# Reshaping a minibinder against an Mrr domain protein

A tryptophan sits on a helix of the target, a bacterial type IV restriction endonuclease Mrr domain-containing protein, offering its broad ring to a partner. Nearby helices extend this into a largely nonpolar surface. The starting design, a 64-residue minibinder, meets it with two helices and a trailing loop.

Target sequence: MKKSQAKGYLLEIVLAKLLKVNGYDLVTSTDNEDNEIVDLPRNGLNIKGRGAYHQFDSLGTFRITPPFTHPIRLFLEAKFYTSNKVGIDRVRMGIGILQDVNTNYSTVTMSDKELKLPKYNYNYAIFSTSGFTGDAQRLALAHKIRLIDLSSGYYSWITFFINQIVDRLFVYLS

Starting binder sequence: QPLSSEDIIKINRALLDVIKDAIEDGDSDEEIFERLADVVEKAIKEYHIKNKKDHFFFDNFKKD

Modelled complex:
């Protein structure tokens, strides 16, 4: 495993654990009831959209559903980059995934009729250790993609410690 | 807003201890990363308490 891959992996695990303590249950296996989460032979765990299957890094279901709303699911994507900012293409991918999964209503057959029922309200968050381009930020705001900048400010110490810990670990493993 | 010197020392000591213990125990790469993630998670939770944050709310944008 390369050092850069290890840093991304550690960030992903840390953020997944933080989702759990913030009231999310992580989606880690197929679902037998809804058939929305499937294990594909070459792609592993995927979510079924209206037109396609989508891989995901982390997906959490919020434990509390407000009255008269659908349960909330949150995609969490973590990008560990040294210098390159996360660009508009990553936001476009998030928008596409959200559109496909949020329009994938469950179908129930009853008396020869199909009923389309909403299941979840999907949201998308991208965490970046290098920040985001201006175009990415504008597009994300327009489409309610959450962007979390770990390159500076309040949470930059997370990036600092992940860099230190993996750098130290690779010294021990060499 | 920044971590205190005491917090930095505490976190660094915990991380170094985890690396040493995991290597001595013969942990797999995945087990090592899991232990390290637990230390970072704990540090984030303590930081939120000290700064009176209730949960992970992140600003979507920085102001210029």
């Amino acid at each position: 495993m390369k050092k850069s891959q290890a840093k991304g992996y550690l960030l992903e695990i840390v953020l997944a654990k933080l989702l759990k303590v913030n009231g999310y249950d992580l989606v880690t296996s197929t679902d037998n009831e809804d058939n929305e989460i499937v294990d594909l032979p070459r792609n592993g765990l995927n979510i079924k959209g209206r037109g396609a299957y989508h891989q995901f890094d982390s997906l959490g279901t919020f434990r509390i559903t407000p009255p008269f709303t659908h349960p909330i699911r949150l995609f969490l994507e973590a990008k560990f980059y040294t210098s390159n900012k996360v660009g508009i293409d990553r936001v476009r991918m998030g928008i596409g995934i959200l559109q496909d999964v949020n329009t994938n209503y469950s179908t129930v057959t009853m008396s020869d009729k199909e009923l389309k029922l909403p299941k979840y309200n999907y949201n998308y968050a991208i965490f970046s250790t290098s920040g985001f381009t201006g175009d990415a930020q504008r597009l994300a705001l327009a489409h309610k993609i959450r962007l979390i900048d770990l390159s500076s400010g309040y949470y930059s110490w997370i990036t600092f410690f992940i860099n230190q810990i993996v750098d130290r670990l690779f010294v021990y493993l060499s | 807003q920044p971590l205190s010197s005491e917090d930095i020392i505490k976190i660094n000591r915990a991380l170094l201890d985890v690396i040493k213990d995991a290597i001595e125990d013969g942990d797999s790469d995945e087990e090592i990363f899991e232990r390290l993630a637990d230390v970072v998670e704990k540090a984030i939770k303590e930081y939120h308490i000290k700064n009176k944050k209730d949960h992970f709310f992140f600003d979507n944008f920085k102001k210029d």

The tryptophan is target W157. Binder helix 1 lies along target F161, I165 and Y172, while helix 2 runs from target Y9 past V14 and K17 to W157. All structures and binding changes here are computed, not measured. Each variant is made from the best design so far and compared with it.

## 1. Position 56

The first substitution is F to E at position 56, in the binder's trailing loop. The phenylalanine rests against target L18 and N22, and its backbone hydrogen-bonds to N22.

Predicted affinity is lower, and the variant has no reliable modelled placement. In this starting arrangement, a carboxylate is probably a poor replacement for a ring lying against leucine.

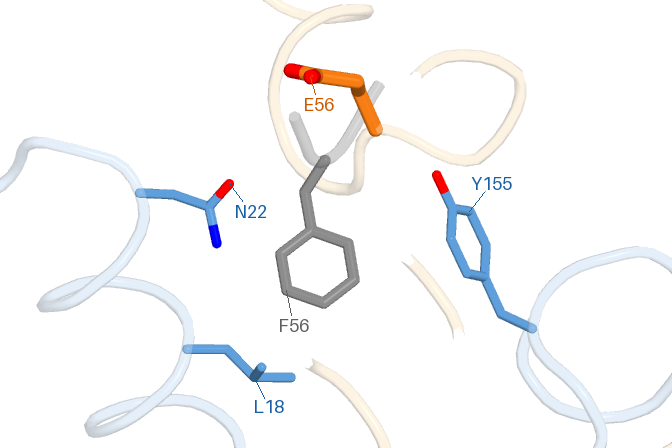
F to E at position 56 near target L18, N22 and Y155, with the old side chain gray, the new one orange and target residues blue. Each close-up shows one of several predicted models, with close polar atoms joined by dashes; the discussion ignores those that don't recur across predictions.

## 2. Position 43

Next comes A to D at position 43, where a helix 2 alanine touches target W157.

The calculation disfavors it and yields no trustworthy pose. Aspartate likely pays to shed water beside the tryptophan, and it also supports a helix less well than alanine.

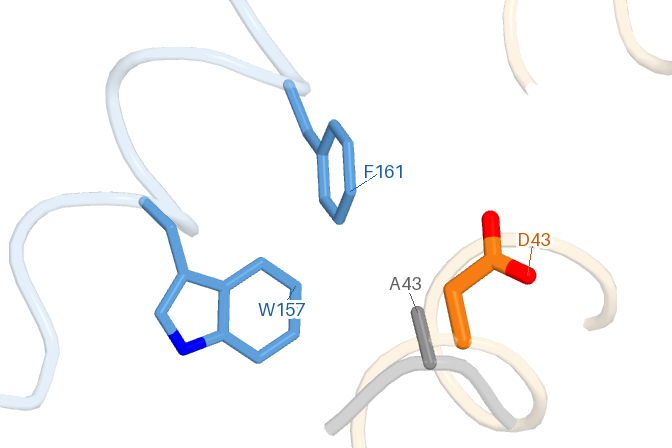
A to D at position 43, beside target W157 and F161.

## 3. Position 56

F to Y at position 56 adds a hydroxyl to the loop ring that meets target L18 and N22.

Predicted affinity falls, so the starting design stays. The hydroxyl may be awkward to accommodate, but without a dependable structure the cause is unclear.

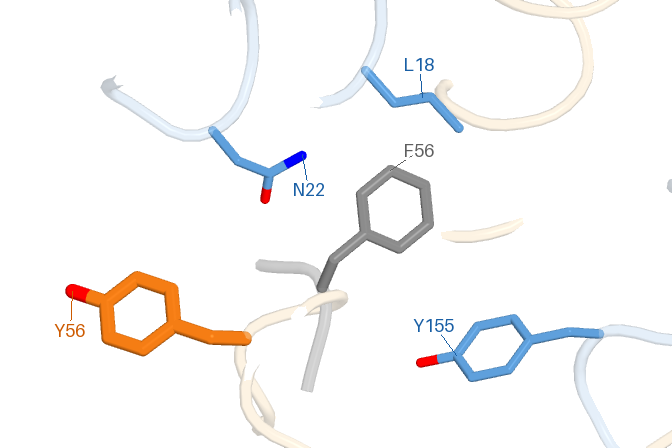
F to Y at position 56, with target L18, N22 and Y155.

## 4. Positions 36, 44, 61 and 62

This variant combines L to D at position 36, I to V at 44, F to Y at 61 and K to L at 62. In helix 2, L36 contacts target I165, and I44 contacts target L18, W157 and I158. Neither loop residue has a steady partner.

The set is predicted to weaken binding greatly, and no clear pose emerges. Burying a charge at position 36 is a plausible cause, though it is not tested alone.

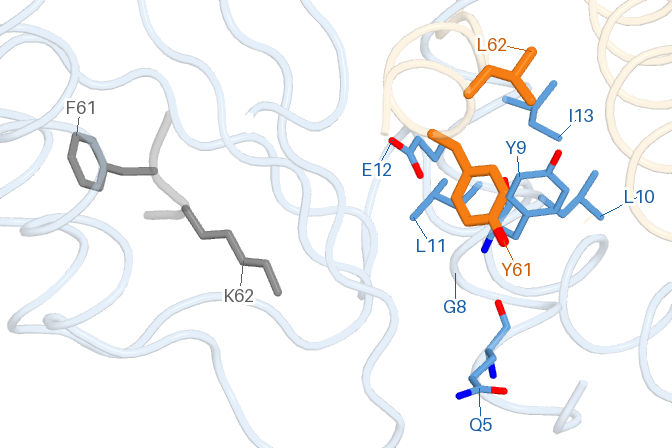
F to Y at position 61 and K to L at 62, with target residues including Q5, Y9 and E12.

## 5. Positions 30 and 62

Here E to K at position 30 accompanies K to G at 62. The helix 2 glutamate only grazes target Y9, and the loop lysine has no lasting contact.

Predicted affinity rises sharply, making this the best design so far. The substituted positions engage the target no more than before. Elsewhere, binder I19 gains target I165, binder L36 gains target L10, and binder Y47 hydrogen-bonds to the backbone of target Y154. Altered charge or loop flexibility may let the helices settle differently, but the local contacts do not explain the gain.

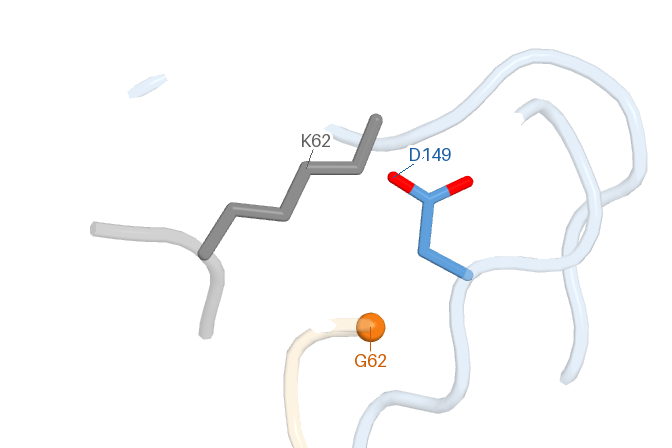
K to G at position 62, shown with target D149.

## 6. Positions 1, 37, 57 and 60

The substitutions are Q to H at position 1, A to Y at 37, F to W at 57 and N to M at 60. Helix 2's A37 nestles against target I13, V14 and K17. In the loops, F57 meets target Y24, while Q1 and N60 brush target Y154 and L147, respectively.

The calculation strongly disfavors the variant and cannot place it reliably. Tyrosine may be too large for the alanine's space, although the other changes could contribute.

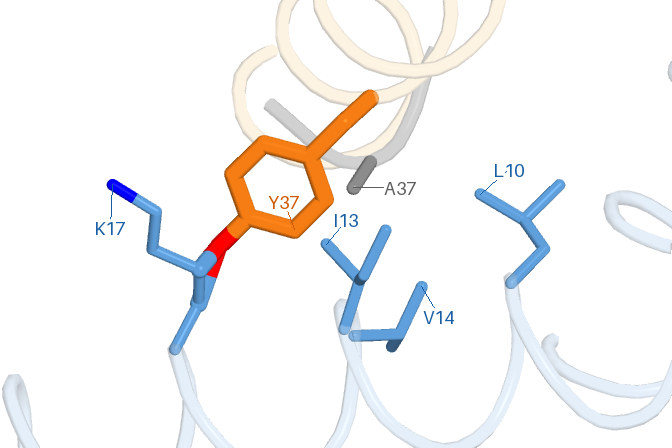
A to Y at position 37, among target L10, I13, V14 and K17.

## 7. Positions 12, 29, 44 and 58

This variant carries N to F at position 12, D to Y at 29, I to E at 44 and F to Y at 58. Binder N12 hydrogen-bonds to target Q164, and binder D29 skims target L173. Binder I44 and F58 both lie against nonpolar target residues, including L18 and I158.

Predicted affinity is far lower, with no convincing pose. A charge in the greasy surroundings of position 44 is one likely cost, and the loss of the asparagine's hydrogen bond could be another.

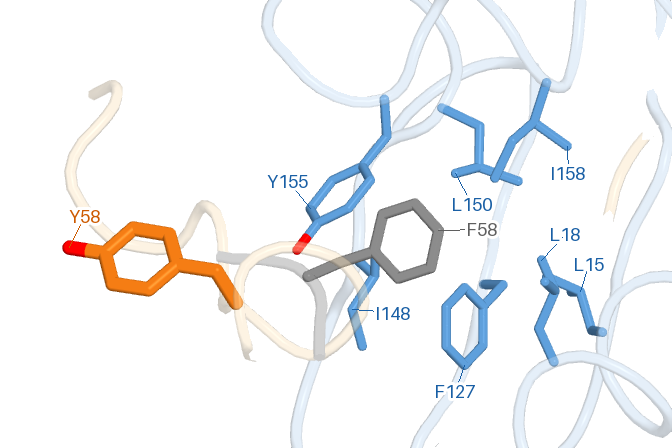
F to Y at position 58, near target L18, F127, I148, Y155 and I158.

## 8. Position 40

V to F at position 40 enlarges a helix 2 side chain that touches target V14.

Predicted affinity is higher, and the substitution is carried forward. The ring keeps target V14 and also reaches I158, F161 and I162. Binder I44 picks up target V21, though binder E41 loses target L18. Phenylalanine appears to fill a nonpolar hollow between target helices that valine is too short to span.

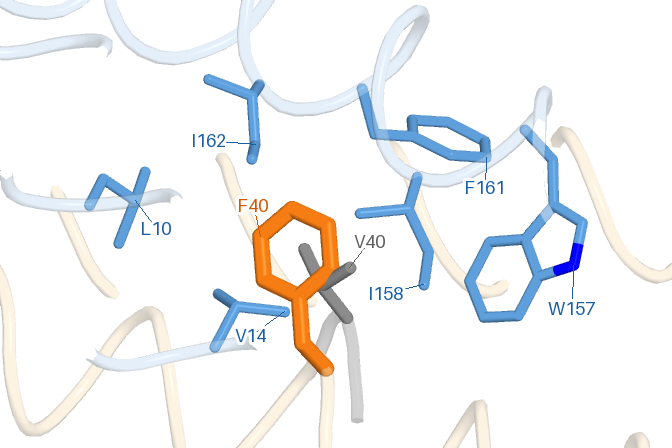
V to F at position 40, among target V14, I158, F161 and I162.

## 9. Positions 36 and 57

L to I at position 36 is paired with F to Y at 57. The helix 2 leucine contacts target L10 and I165, and the loop phenylalanine contacts target Y155.

Predicted affinity is about the same, so neither is kept. Isoleucine holds both of leucine's partners, suggesting that either nonpolar shape serves here. The tyrosine lies against target R146 instead.

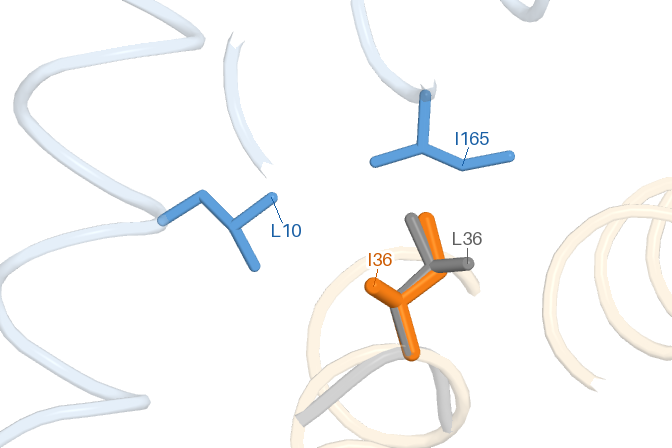
L to I at position 36, beside target L10 and I165.

## 10. Positions 20 and 60

The next pair is K to E at position 20 and N to H at 60. The helix 1 lysine has no regular partner, and the loop asparagine just reaches target Q137.

The calculation shows no real preference, and the best design so far stands. Binder E20 hydrogen-bonds to target Y172, while binder H60 brushes target L147. The new bond may do little more than replace bonds to water.

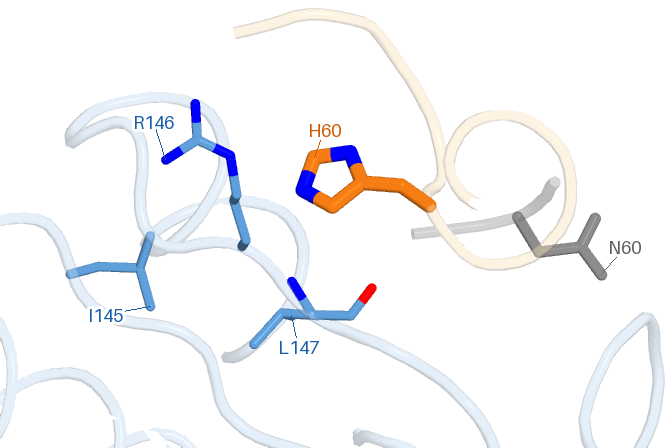
N to H at position 60, with target I145, R146 and L147.

## 11. Positions 37 and 52

A to D at position 37 comes with K to Y at 52. The alanine sits against target I13 and K17, and the loop lysine lightly touches target Y154.

Predicted affinity falls steeply, and the pose becomes uncertain. Although target K17 offers an opposite charge, aspartate may be crowded and poorly hydrated beside I13. Together with variant 6, this suggests that position 37 suits a small nonpolar residue, though neither variant isolates it.

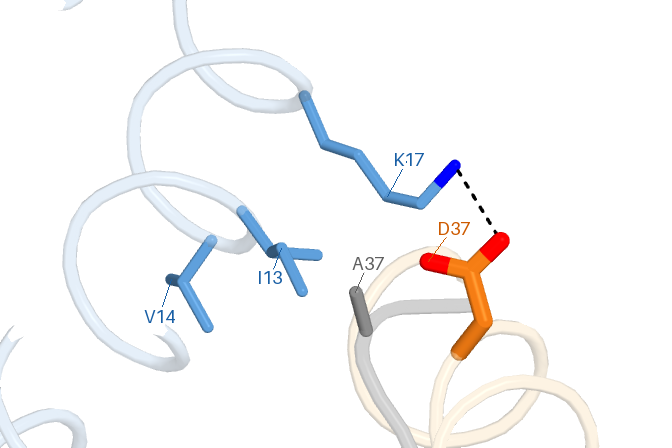
A to D at position 37, facing target I13, V14 and K17.

## 12. Positions 33 and 56

This variant makes F to L at position 33 and F to E at 56. Early in helix 2, F33 contacts target M1, A6, Y9, L10 and L169. Binder F56 now lies against target Y154.

Predicted affinity hardly moves, and the pair is set aside. Leucine retains all those partners except L169, while the glutamate has no steady contact. The same glutamate is disfavored in variant 1, so the ring at 56 may matter less once it has left target L18 and N22.

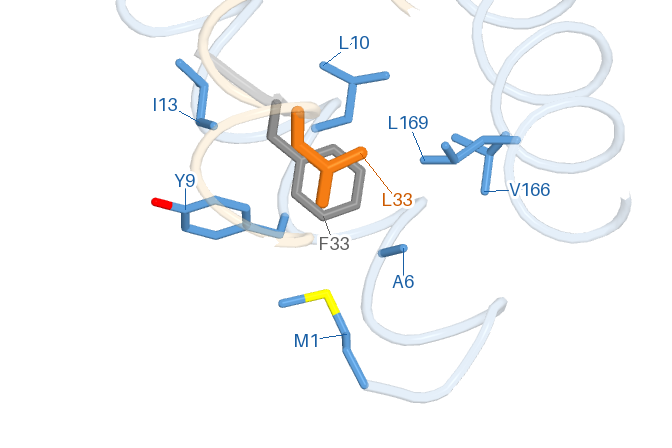
F to L at position 33, with target M1, A6, Y9, L10 and L169.

## 13. Positions 47 and 57

Y to L at position 47 joins F to Y at 57. The helix 2 tyrosine touches target Y154 and W157 and hydrogen-bonds to the Y154 backbone. Binder F57 touches target Y155.

The calculation rates the variant about level, so it is not adopted. Leucine keeps only W157, and the new tyrosine grazes target R146 and Y155. Binder Q1 and P2 gain contact with target W157 and Y154, perhaps offsetting the losses.

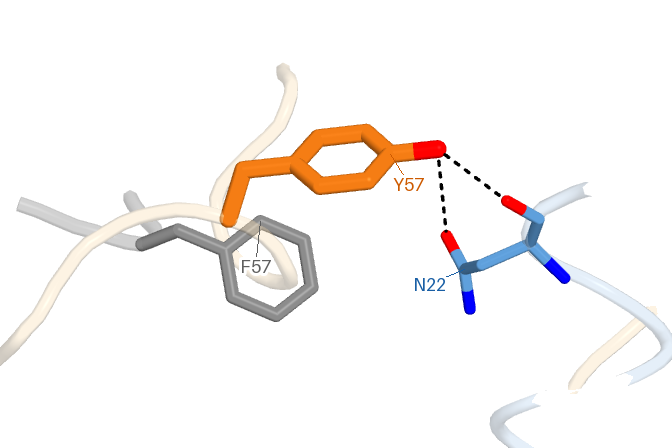
F to Y at position 57, shown with target N22.

## 14. Position 44

I to F at position 44 replaces a helix 2 side chain that meets target L18, V21, W157 and I158.

Predicted affinity is essentially unchanged, and isoleucine stays. The ring adds target V14 and K17, but the binder shifts and its Y47 loses hold of target Y154. Extra bulk here seems to trade one set of contacts for another.

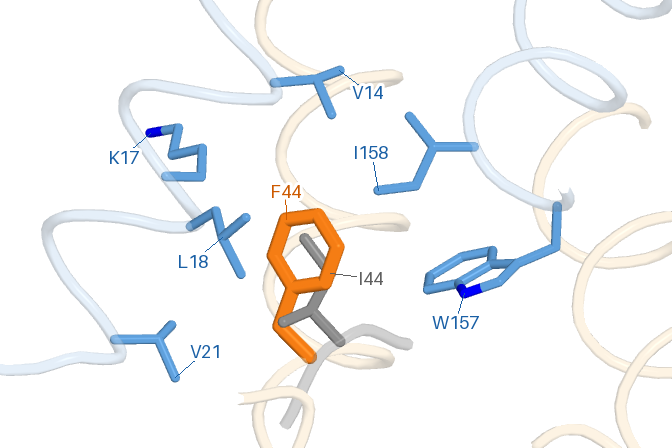
I to F at position 44, among target V14, K17, L18, V21, W157 and I158.

## 15. Positions 16, 19, 40 and 56

The changes are L to D at position 16, I to S at 19, F to Q at 40 and F to Y at 56. In helix 1, L16 and I19 together cover target I165, R168, L169 and Y172. Binder F40 occupies the hollow by target V14 and F161, and binder F56 touches target Y154.

This combination is predicted to weaken binding severely, leaving no credible pose. Making these helix positions polar probably strips away much of the hydrophobic interface, though their shares cannot be separated.

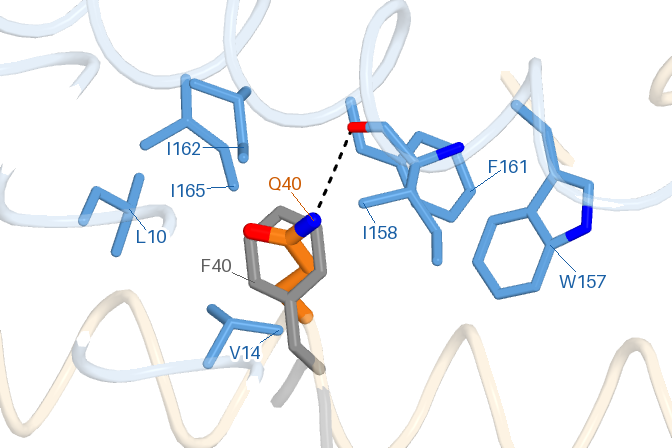
F to Q at position 40, surrounded by target V14, I158, F161 and I162.

## 16. Positions 12, 33, 43 and 47

This variant brings together N to Q at position 12, F to L at 33, A to V at 43 and Y to L at 47. Binder N12 now only skims target F161, and binder F33 lies by target Y9, L10 and L169, among others. Binder A43 and Y47 both touch target W157, with Y47 also bonding to target Y154.

The calculation favors the set, which becomes the best design so far. Binder Q12 rests on target F161 and hydrogen-bonds to Q164. Binder V43 and L47 both meet the tryptophan, and binder L33 gives up target L169. Both leucines appear in earlier neutral variants, so glutamine's reach or valine's added nonpolar surface may be responsible, but neither is isolated.

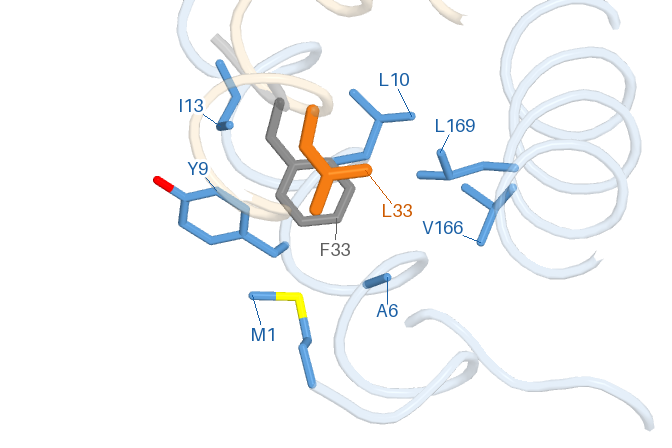
F to L at position 33, near target M1, A6, Y9, L10 and L169.

## 17. Positions 55, 57, 59 and 63

The trailing loop receives H to P at position 55, F to Y at 57, D to S at 59 and K to F at 63. None of the old residues holds the target steadily.

Predicted affinity stays about level, and the changes are dropped. The replacements find no lasting partners either, consistent with a loop that contributes little at this stage.

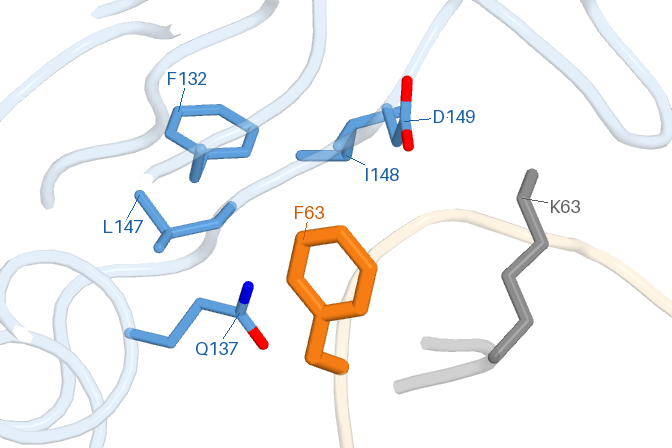
K to F at position 63, with target F132, Q137, L147, I148 and D149.

## 18. Positions 12 and 23

Helix 1 takes Q to M at position 12 and I to V at 23. The glutamine contacts target F161 and hydrogen-bonds to Q164, while the isoleucine touches target Y172.

The pair is neither favored nor disfavored by the calculation and is not retained. Methionine lies along target F161, Q164 and I165, and valine still reaches Y172. Nonpolar contact may compensate for the missing hydrogen bond.

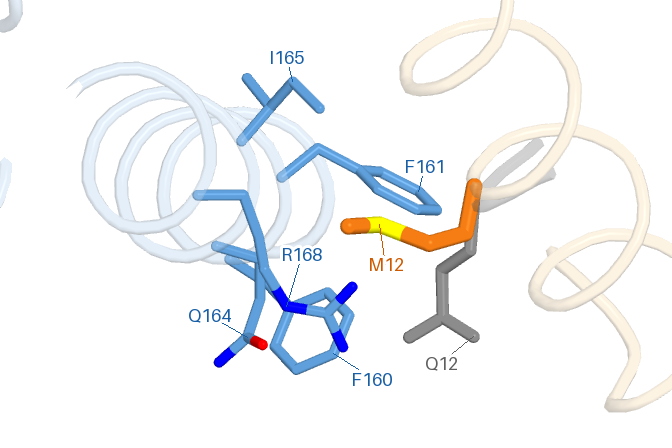
Q to M at position 12, beside target F161, Q164 and I165.

## 19. Positions 61 and 64

F to I at position 61 and D to N at 64 alter the binder's tail, where neither residue has a consistent target contact.

Predicted affinity is much the same, so the best design so far remains. The new residues are equally unattached, which probably explains the indifference.

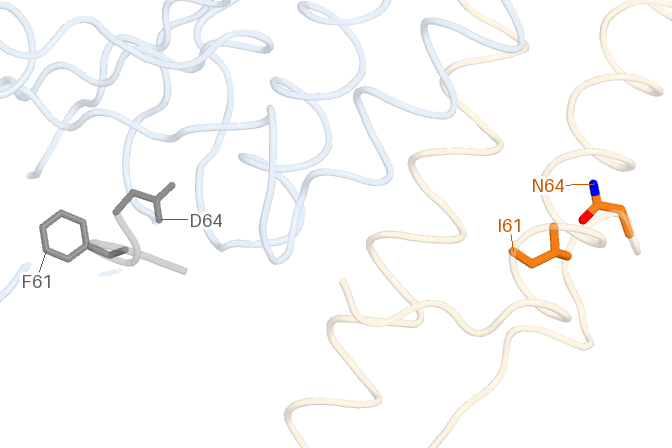
F to I at position 61 and D to N at 64, with no target residue near enough to show.

## The resulting design

The best design overall is variant 16, with far higher predicted affinity than the start. It carries K30 and G62 from variant 5, F40 from variant 8, and its own Q12, L33, V43 and L47. Its interface is modelled with confidence.

Final binder sequence: QPLSSEDIIKIQRALLDVIKDAIEDGDSDKEILERLADVFEKVIKELHIKNKKDHFFFDNFGKD

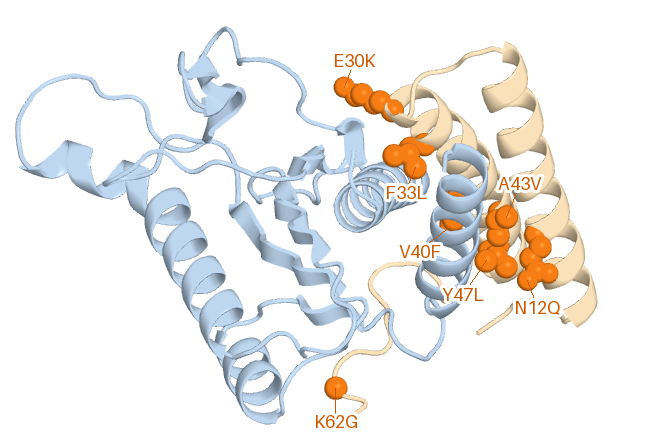
The final complex, with the target pale blue, the binder pale orange and side chains that differ from the start as orange spheres.

## What this target wants from a binder

The predictions favor two helices presenting a continuous nonpolar face. The clearest single gain is phenylalanine at binder position 40, bridging target V14 and the helix bearing F161. Nonpolar residues at 43, 44 and 47 surround target W157, and those at 15, 16, 19 and 36 cover target I165. Position 33 accepts leucine or phenylalanine, and 36 leucine or isoleucine.

Polar contacts border this face: binder D38 and E41 form salt bridges with target K17, and binder E34 hydrogen-bonds to target Y9. Position 12 suits a long side chain, glutamine or methionine, reaching target F161 and Q164. Binder K30 and G62 are strongly favored as a pair, for reasons that remain unclear.

The predictions argue against acidic or polar residues within the nonpolar face and against bulk or charge at position 37, although only aspartate at 43 is tested alone. A larger ring at 44 brings no predicted gain, nor do the substitutions tried in the tail once it has lost its steady contacts.